# A nanobody against a DNA repair methyltransferase

The target is the constitutive methylated-DNA--protein-cysteine methyltransferase from Alphaproteobacteria. Proteins of this family repair alkylated DNA by moving the alkyl group onto one of their own cysteines.

Target sequence: MLSASFYTKIGLLSISEAKGSIVSLNWEEKDTKRKTDVASELIKEARRQVEAFLEGNLVVFNLPISPGGSVFQRKVYDQLSNICFGEIRTYGDIAKTIHSGPRPVGNACASNPLPIIIPCHRVLSKTGLGGYSGPGGVETKKFLLDLERNTQKNK

The site consists of a strand near the target's N terminus, together with neighboring loops and helices. The binder is a 118-residue nanobody (VHH) that meets it with all three binding loops, CDR1, CDR2 and CDR3.

Starting binder sequence: QVQLVESGGGLVQAGGSLRLSCAASRSFLSIYLIGWYRQAPGKQRELVADILLIGLAKYADSVKGRFTIARDNAKNTAYLQMNSLKPEDTAVYYCNAIIGGEDYEDLWGQGTQVTVSS

Structure prediction before any mutation:
């Protein structure tokens, strides 16, 4: 397993790969020392796409991913990946599609090992933004949603 | 090479206020994170506050509610407003900035003394 870290406007991100697929994206604290990691060509490409997305210059990720998780979690992640840039769903919308309830869907979203790439930020509660696992919680989610809305508006 | 320019330290009475500023010299690289650490004599350096490029700020528990960090991205400058100062805030305050991404530079200022008298 290879990992590399890089700073972005939303914090210090770490991307991991295993067996030719991206397997995780995590936020890290500054005092973790990952500067000596050697990024593979796959990790470099994943970084490029994440950076382009955060600048509003990429709307579809094209990366081999393997998020893992339970059969149920992977069903949720597949549904999240079908939500287009600038679009939203509710937890209930996802739940109906996979014959579940909003709370189990929300739990799977909170466990998403590839936030941003698997767009859990595009899923809202019926009454508001819902939760988000990234730093700043809902504020990071709001930034990502605003980024997407503003990018679509300028196209 | 980018350099950090610090200002605003000094001597102040307890209960008073100071405003620190830290500006990066001109650079076409983004400043992803900028903030302050402080070090009192005989103590370890500790984070005071920092702020991400997107404006999300983080504070040490000891300064929450009294200190406010802000940044002006157009000027590559951060400001630390320090209110309700206590003698325990006496330290050398060091600006720190992260410039660039994967091959980032972790830059430190020379430090400025803040002294809070009773």
């Amino acid at each position: 397993m290879l990992s590399a870290s890089f700073y972005t406007k939303i914090g210090l991100l770490s991307i991991s790969e295993a067996k030719g697929s991206i397997v995780s994206l995590n936020w890290e604290e500054k005092d973790t020392k990952r500067k000596t990691d050697v990024a593979s060509e796959l990790i470099k490409e994943a970084r490029r796409q994440v950076e382009a997305f955060l600048e509003g210059n990429l709307v579809v990720f094209n990366l081999p991913i393997s998020p893992g998780g339970s059969v149920f979690q992977r069903k949720v992640y597949d549904q999240l990946s079908n939500i287009c840039f600038g679009e939203i769903r509710t937890y209930g919308d996802i739940a109906k599609t996979i014959h579940s309830g909003p709370r189990p869907v929300g739990n799977a979203c909170a466990s998403n090992p590839l936030p941003i790439i698997i767009p859990c930020h595009r899923v809202l509660s019926k009454t508001g933004l819902g939760g988000y696992s990234g730093p700043g919680g809902v504020e990071t989610k709001k930034f990502l949603l605003d980024l997407e809305r503003n990018t679509q508006k300028n196209k | 090479q980018v350099q950090l320019v610090e200002s605003g330290g000094g001597l102040v009475q307890a209960g008073g206020s100071l405003r620190l500023s830290c500006a990066a010299s001109r650079s076409f690289l983004s400043i992803y994170l900028i903030g302050w650490y402080r070090q009192a004599p005989g103590k370890q350096r500790e984070l005071v506050a920092d702020i991400l490029l997107i404006g999300l700020a983080k504070y040490a528990d000891s300064v929450k509610g009294r200190f406010t960090i802000a940044r002006d991205n157009a000027k590559n400058t951060a400001y630390l407003q320090m209110n309700s100062l206590k003698p325990e805030d006496t330290a050398v305050y060091y600006c720190n900035a992260i410039i660039g991404g994967e091959d980032y530079e972790d830059l430190w200022g020379q430090g400025t003394q803040v002294t809070v008298s009773s």

All structures and binding outcomes here are computed predictions, not measurements. Numbering runs sequentially along each chain rather than following an antibody scheme. Every substitution is in the binder, and each step is made on and compared with the current lead, the best design up to that point.

## CDR1 and CDR3 along the target strand

The first step combines Y to K at position 32 with G to V at position 101. Binder Y32 rests against target Y7 and T8, while binder G101 only grazes target Y7 and R47. Predicted binding is far weaker, and the variant has no reliable placement on the target. Losing the aromatic ring or stiffening CDR3 could each be responsible.

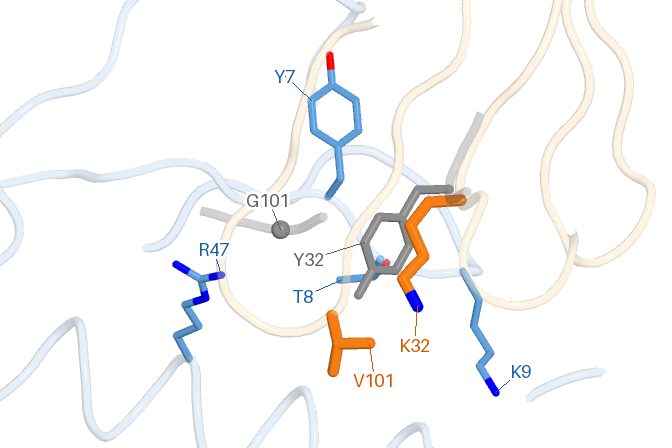
Y to K at position 32 and G to V at position 101, with old side chains in gray, new ones in orange, and target Y7, T8, K9 and R47 in blue. Here and below, any dashes link polar atoms that lie close in one sampled model; the text counts only contacts that most of the models share.

Next come I to L at position 98 and E to H at position 102. The isoleucine lies against target Y7 and K30, and the glutamate forms a salt bridge with target R47. The pair scores far below the lead and yields no trustworthy complex. Histidine lacks the negative charge that pairs with arginine, although the altered branching at position 98 may also matter.

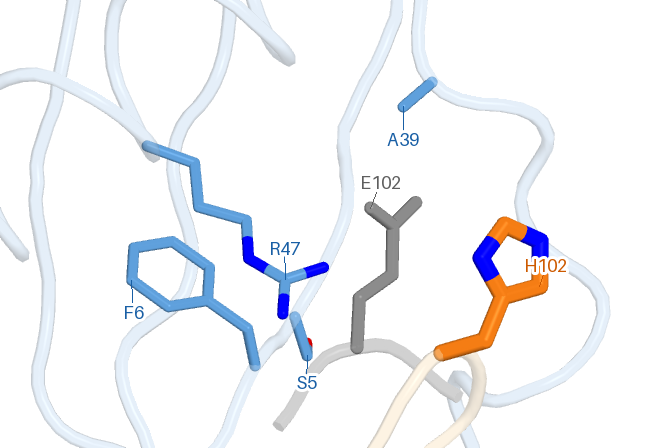
E to H at position 102, laid onto the earlier design's pose, near target S5, F6, A39 and R47.

Another step pairs I to L at position 54, in CDR2, with D to Y at position 106, in CDR3. Binder I54 touches target K9, I10 and F143 and shares a backbone hydrogen bond with that lysine; binder D106 makes a salt bridge with target K30. The result is a large predicted loss. The new contacts are uncertain, and either the missing charge or the reshaped hydrophobic side chain might be the cause.

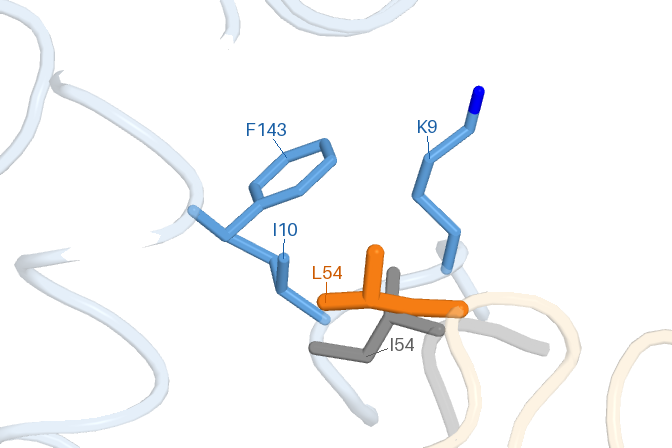
I to L at position 54, beside target K9, I10 and F143.

## CDR2 and the hydrophobic patch

I to W at position 54, made alone, replaces the same isoleucine against target K9, I10 and F143. It is predicted to weaken binding. No dependable pose emerges, perhaps because the indole ring is too bulky for this spot, and the starting design remains the lead.

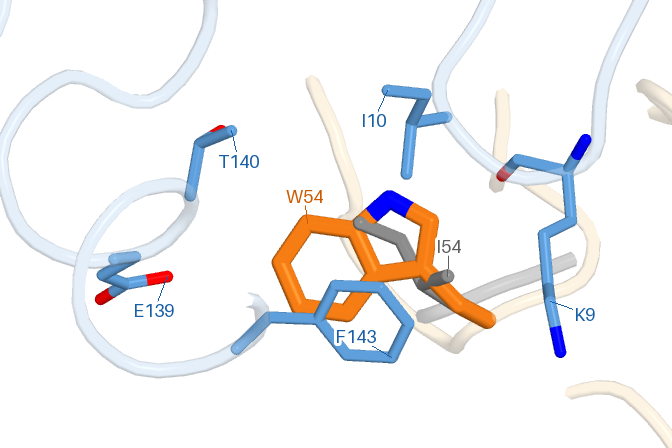
I to W at position 54, with target K9, I10, E139, T140 and F143.

L to V at position 56 shortens a side chain that sits on target P135 and G136. Predicted binding is far stronger, and this variant becomes the current lead. The valine touches target P135 and E139, and binder L52 now reaches target P135 as well. A compact, beta-branched residue probably lets CDR2 settle more snugly against this target loop.

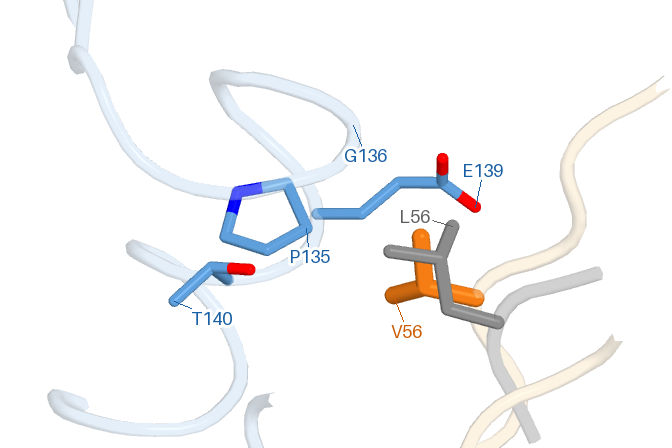
L to V at position 56, near target P135, G136, E139 and T140.

E replaces a hydrophobic residue in the next step, L to E at position 53, where the leucine leans on target K9. The substitution is predicted to be tolerated, with no clear gain, so it is not kept. The glutamate still touches target K9 but forms no salt bridge, which may be why the opposite charge adds nothing.

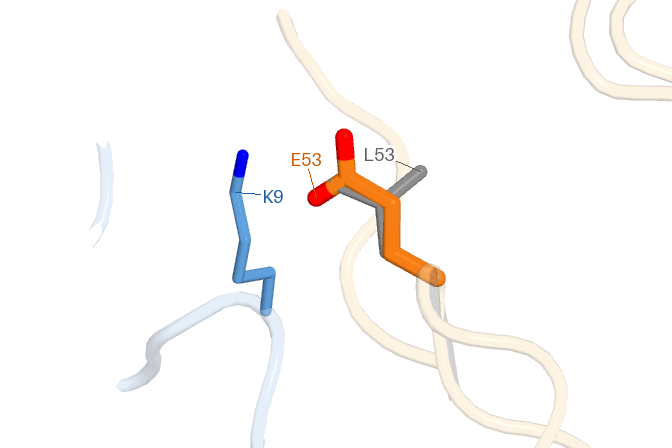
L to E at position 53, beside target K9.

L to I at position 53 changes only the branching of the side chain on target K9. It scores about level with the lead, which stays in place. The contact persists, suggesting that this position is undemanding about shape.

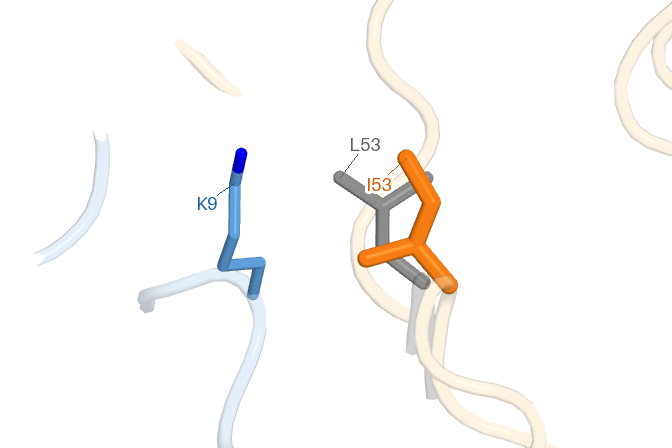
L to I at position 53, beside target K9.

The following step makes L to D at position 52 and K to L at position 58. Binder L52 covers target I10, G11 and P135, and binder K58 forms a salt bridge with target E29. Together they are predicted to be very damaging, leaving no credible bound arrangement. Putting a charge on a nonpolar surface and removing an ion pair are both plausible costs.

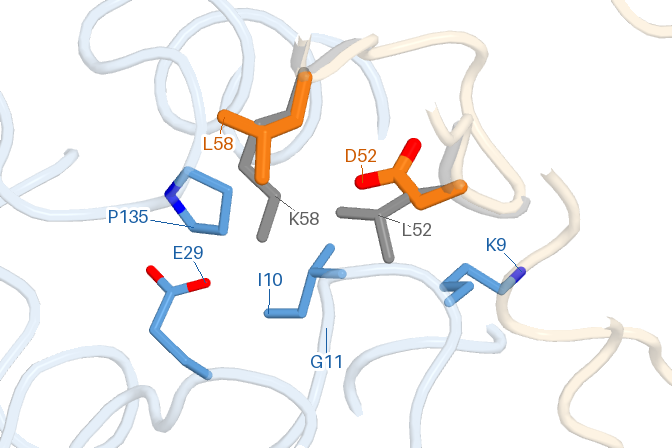
L to D at position 52 and K to L at position 58, laid onto the earlier design's pose, with target I10, G11, E29 and P135.

Y to D at position 32 is then combined with L to D at position 52. The tyrosine contacts target Y7 and T8, and the leucine target I10, G11 and P135. Predicted binding is much weaker, and the binder cannot be placed with confidence. Two short, charged side chains are likely poor replacements for large packing groups, though their shares cannot be separated.

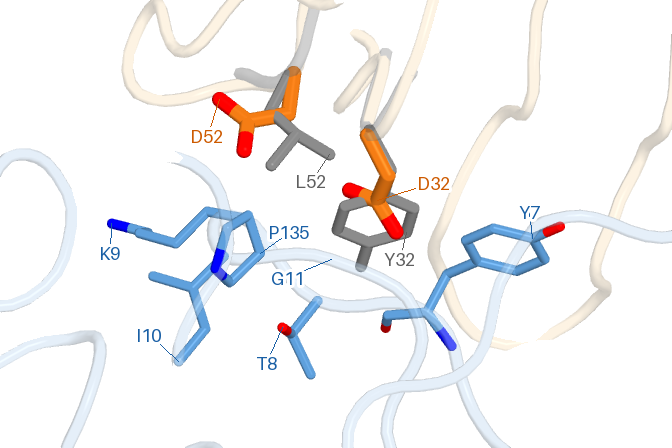
Y to D at position 32 and L to D at position 52, laid onto the earlier design's pose, with target Y7, T8, I10, G11 and P135.

I to V at position 54 trims one carbon from the side chain that meets target K9, I10 and F143. This variant scores below the lead. Valine keeps those partners and regains the backbone hydrogen bond to target K9, which the current lead lacks, so the contacts do not explain the loss. Since tryptophan also falls short, isoleucine may simply fill the space best.

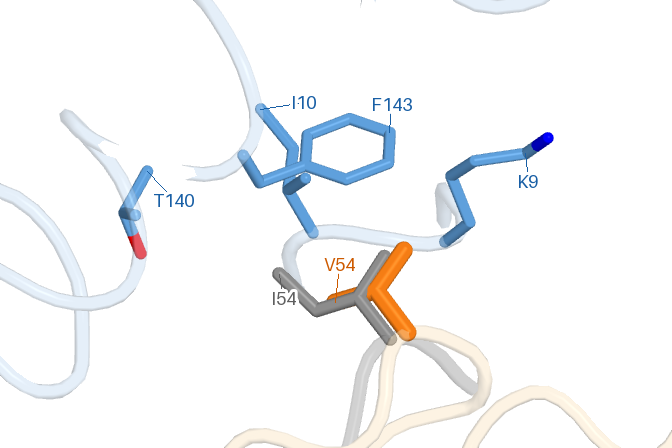
I to V at position 54, with target K9, I10, T140 and F143.

I to W at position 54 next appears with V to S at position 56. The isoleucine lies on target K9, I10 and F143, and the valine on target P135 and E139. A large predicted loss follows, with no reliable complex to inspect. Tryptophan is already unfavorable alone in the starting design, and serine may add to the harm by giving up nonpolar contact.

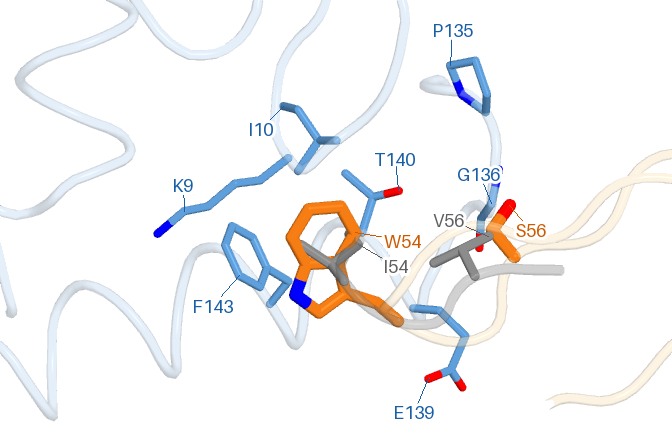
I to W at position 54 and V to S at position 56, with target K9, I10, P135, E139 and F143.

## Around target Y7, K30 and P135

In CDR3, Y to Q at position 104 comes with D to E at position 106. In the current lead, binder Y104 touches target Y7 and R34, hydrogen bonding to the latter, while binder D106 pairs with target K30. The combination is predicted to strengthen binding, and both substitutions are carried forward. The glutamine lies against target F6 and Y7 and hydrogen bonds to the backbone of that tyrosine, and the glutamate keeps the salt bridge. Further hydrogen bonds link binder Y37 to target K30 and the backbone of binder E102 to target R47. This polar network may explain the gain, but neither substitution can be credited alone.

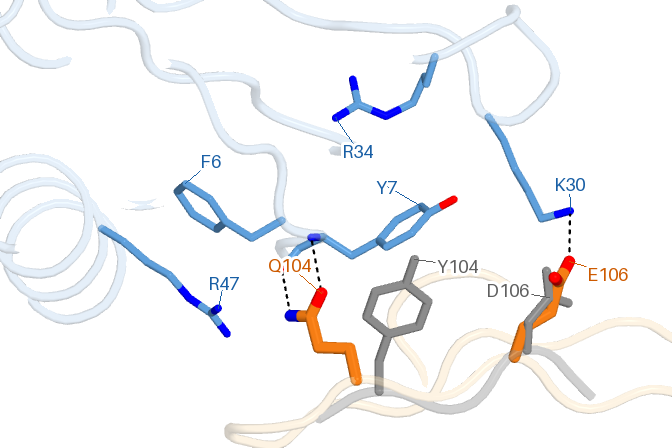
Y to Q at position 104 and D to E at position 106, with target F6, Y7, K30, R34 and R47.

L to N at position 33 is paired with L to D at position 52. Binder L33 only brushes target Y7 and K30, whereas binder L52 sits on target I10, G11 and P135. The variant scores far below the lead. The binder shifts, leaving the asparagine on target Y7 and the aspartate on target I10 alone. Binder V56 loses its packing, and binder Y37 its hydrogen bond. Aspartate at position 52 is a likely culprit, as it recurs in large predicted losses, but it is never tested alone.

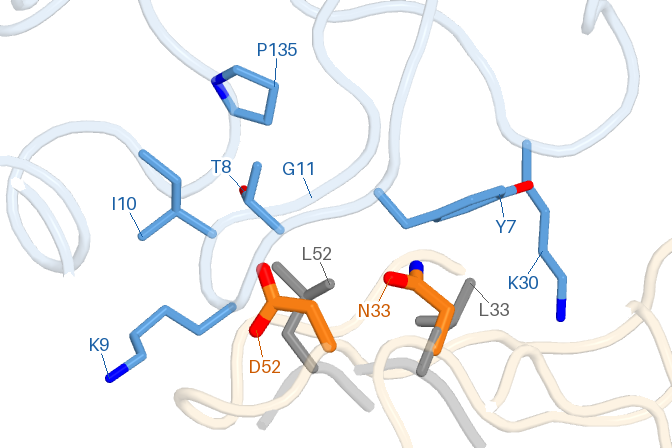
L to D at position 52 and L to N at position 33, with target Y7, I10, G11, K30 and P135.

V to M at position 56 lengthens the side chain resting on target P135 and E139. Predicted binding is weaker. Methionine keeps both partners and adds target G136, but binder L52 no longer reaches target P135. Like the original leucine, it may hold the neighboring part of CDR2 away from the surface.

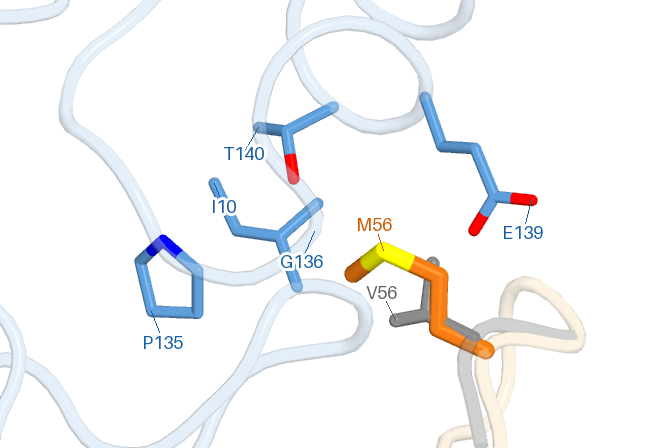
V to M at position 56, with target I10, P135, G136, E139 and T140.

L to R at position 53 and E to R at position 106 replace, respectively, a contact with target K9 and a salt bridge with target K30. This step is predicted to weaken binding greatly, and its bound geometry is unresolved. Each arginine would face a target lysine, so charge repulsion is a reasonable explanation.

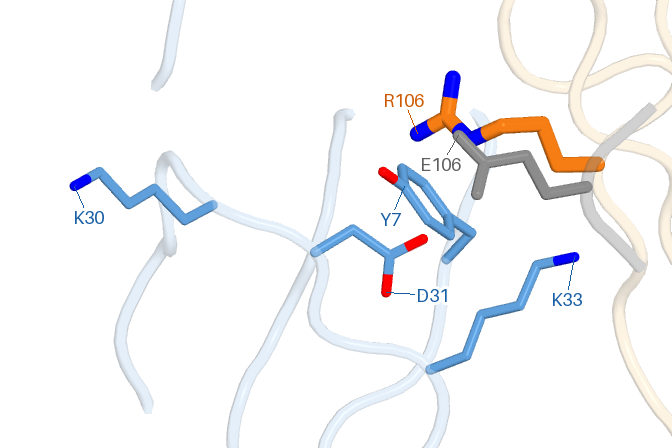
E to R at position 106, near target Y7, K30, D31 and K33.

Q to W at position 104 replaces the glutamine that touches target F6 and Y7 and bonds to the latter's backbone. Predicted binding is essentially unchanged, and the lead keeps glutamine. Tryptophan spreads over target S5, F6, Y7, L12 and R34, and new backbone hydrogen bonds appear. However, the glutamine's hydrogen bond is lost, as is the one between binder E102 and target R47, so the changes may cancel out.

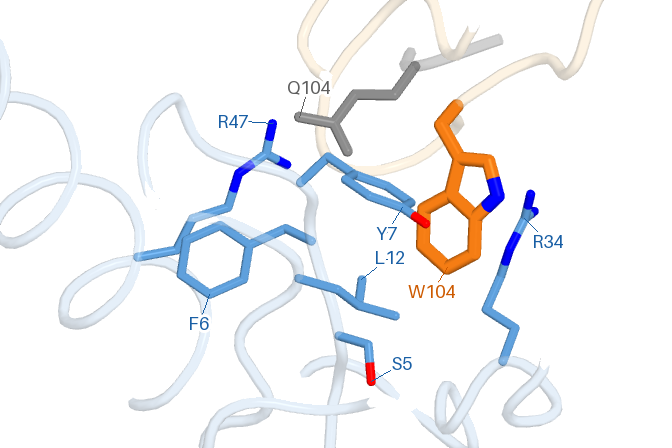
Q to W at position 104, with target S5, F6, Y7, L12, R34 and R47.

I to Y at position 98 puts an aromatic ring where isoleucine meets target Y7 and K30. The predicted loss is large. Tyrosine touches the same residues, but the salt bridge between binder E106 and target K30 disappears, possibly because the ring crowds the lysine.

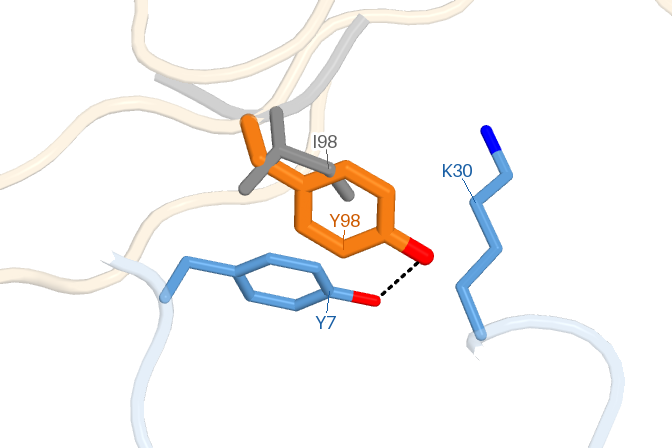
I to Y at position 98, beside target Y7 and K30.

## The rim beside target K9

S to R at position 30 is combined with L to E at position 53. Binder S30 has no consistent contact with the target, and binder L53 rests on target K9. The pair is predicted to be advantageous and becomes the current lead. The arginine forms a salt bridge with target E55, though it also comes near the positive charge of target K9, which the glutamate touches. Because that glutamate alone makes no clear difference in an earlier lead, the new salt bridge probably drives the gain. The glutamate may still help by offsetting the repulsion.

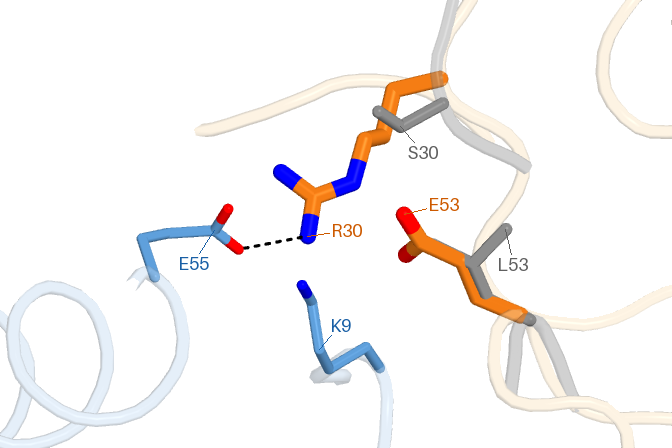
S to R at position 30 and L to E at position 53, with target K9 and E55.

## The whole interface

The best design overall carries S to R at position 30, L to E at position 53, L to V at position 56, Y to Q at position 104 and D to E at position 106. Its predicted binding is far stronger than the starting design's, and its interface is modelled with confidence.

Final binder sequence: QVQLVESGGGLVQAGGSLRLSCAASRSFLRIYLIGWYRQAPGKQRELVADILEIGVAKYADSVKGRFTIARDNAKNTAYLQMNSLKPEDTAVYYCNAIIGGEDQEELWGQGTQVTVSS

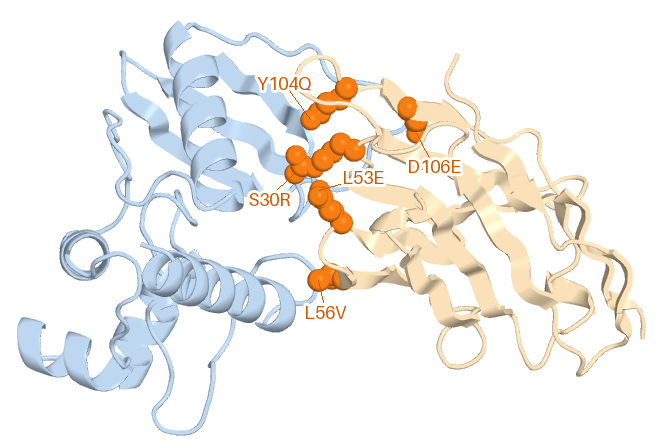
The final complex, with the target in pale blue, the binder in pale orange, and side chains that differ from the start as orange spheres.

The predictions favor closely sized aliphatic side chains in CDR2: binder L52, I54 and V56 over target I10, P135 and F143. Beside them, binder Y32 and I98 cover target Y7, and position 104 accepts either glutamine or tryptophan. Binder position 53 is also permissive, taking leucine, isoleucine or glutamate.

Around this core, the favored design offers complementary charges: binder R30 to target E55, binder K58 to target E29, and binder E106 to target K30, which also hydrogen bonds with binder Y37 and N96.

The predictions argue against tryptophan or valine at binder position 54, longer side chains at 56, and tyrosine at 98. On the less direct evidence of paired substitutions, they also disfavor a charge at 32 or 52 and the loss of the acidic residue at 102 or 106.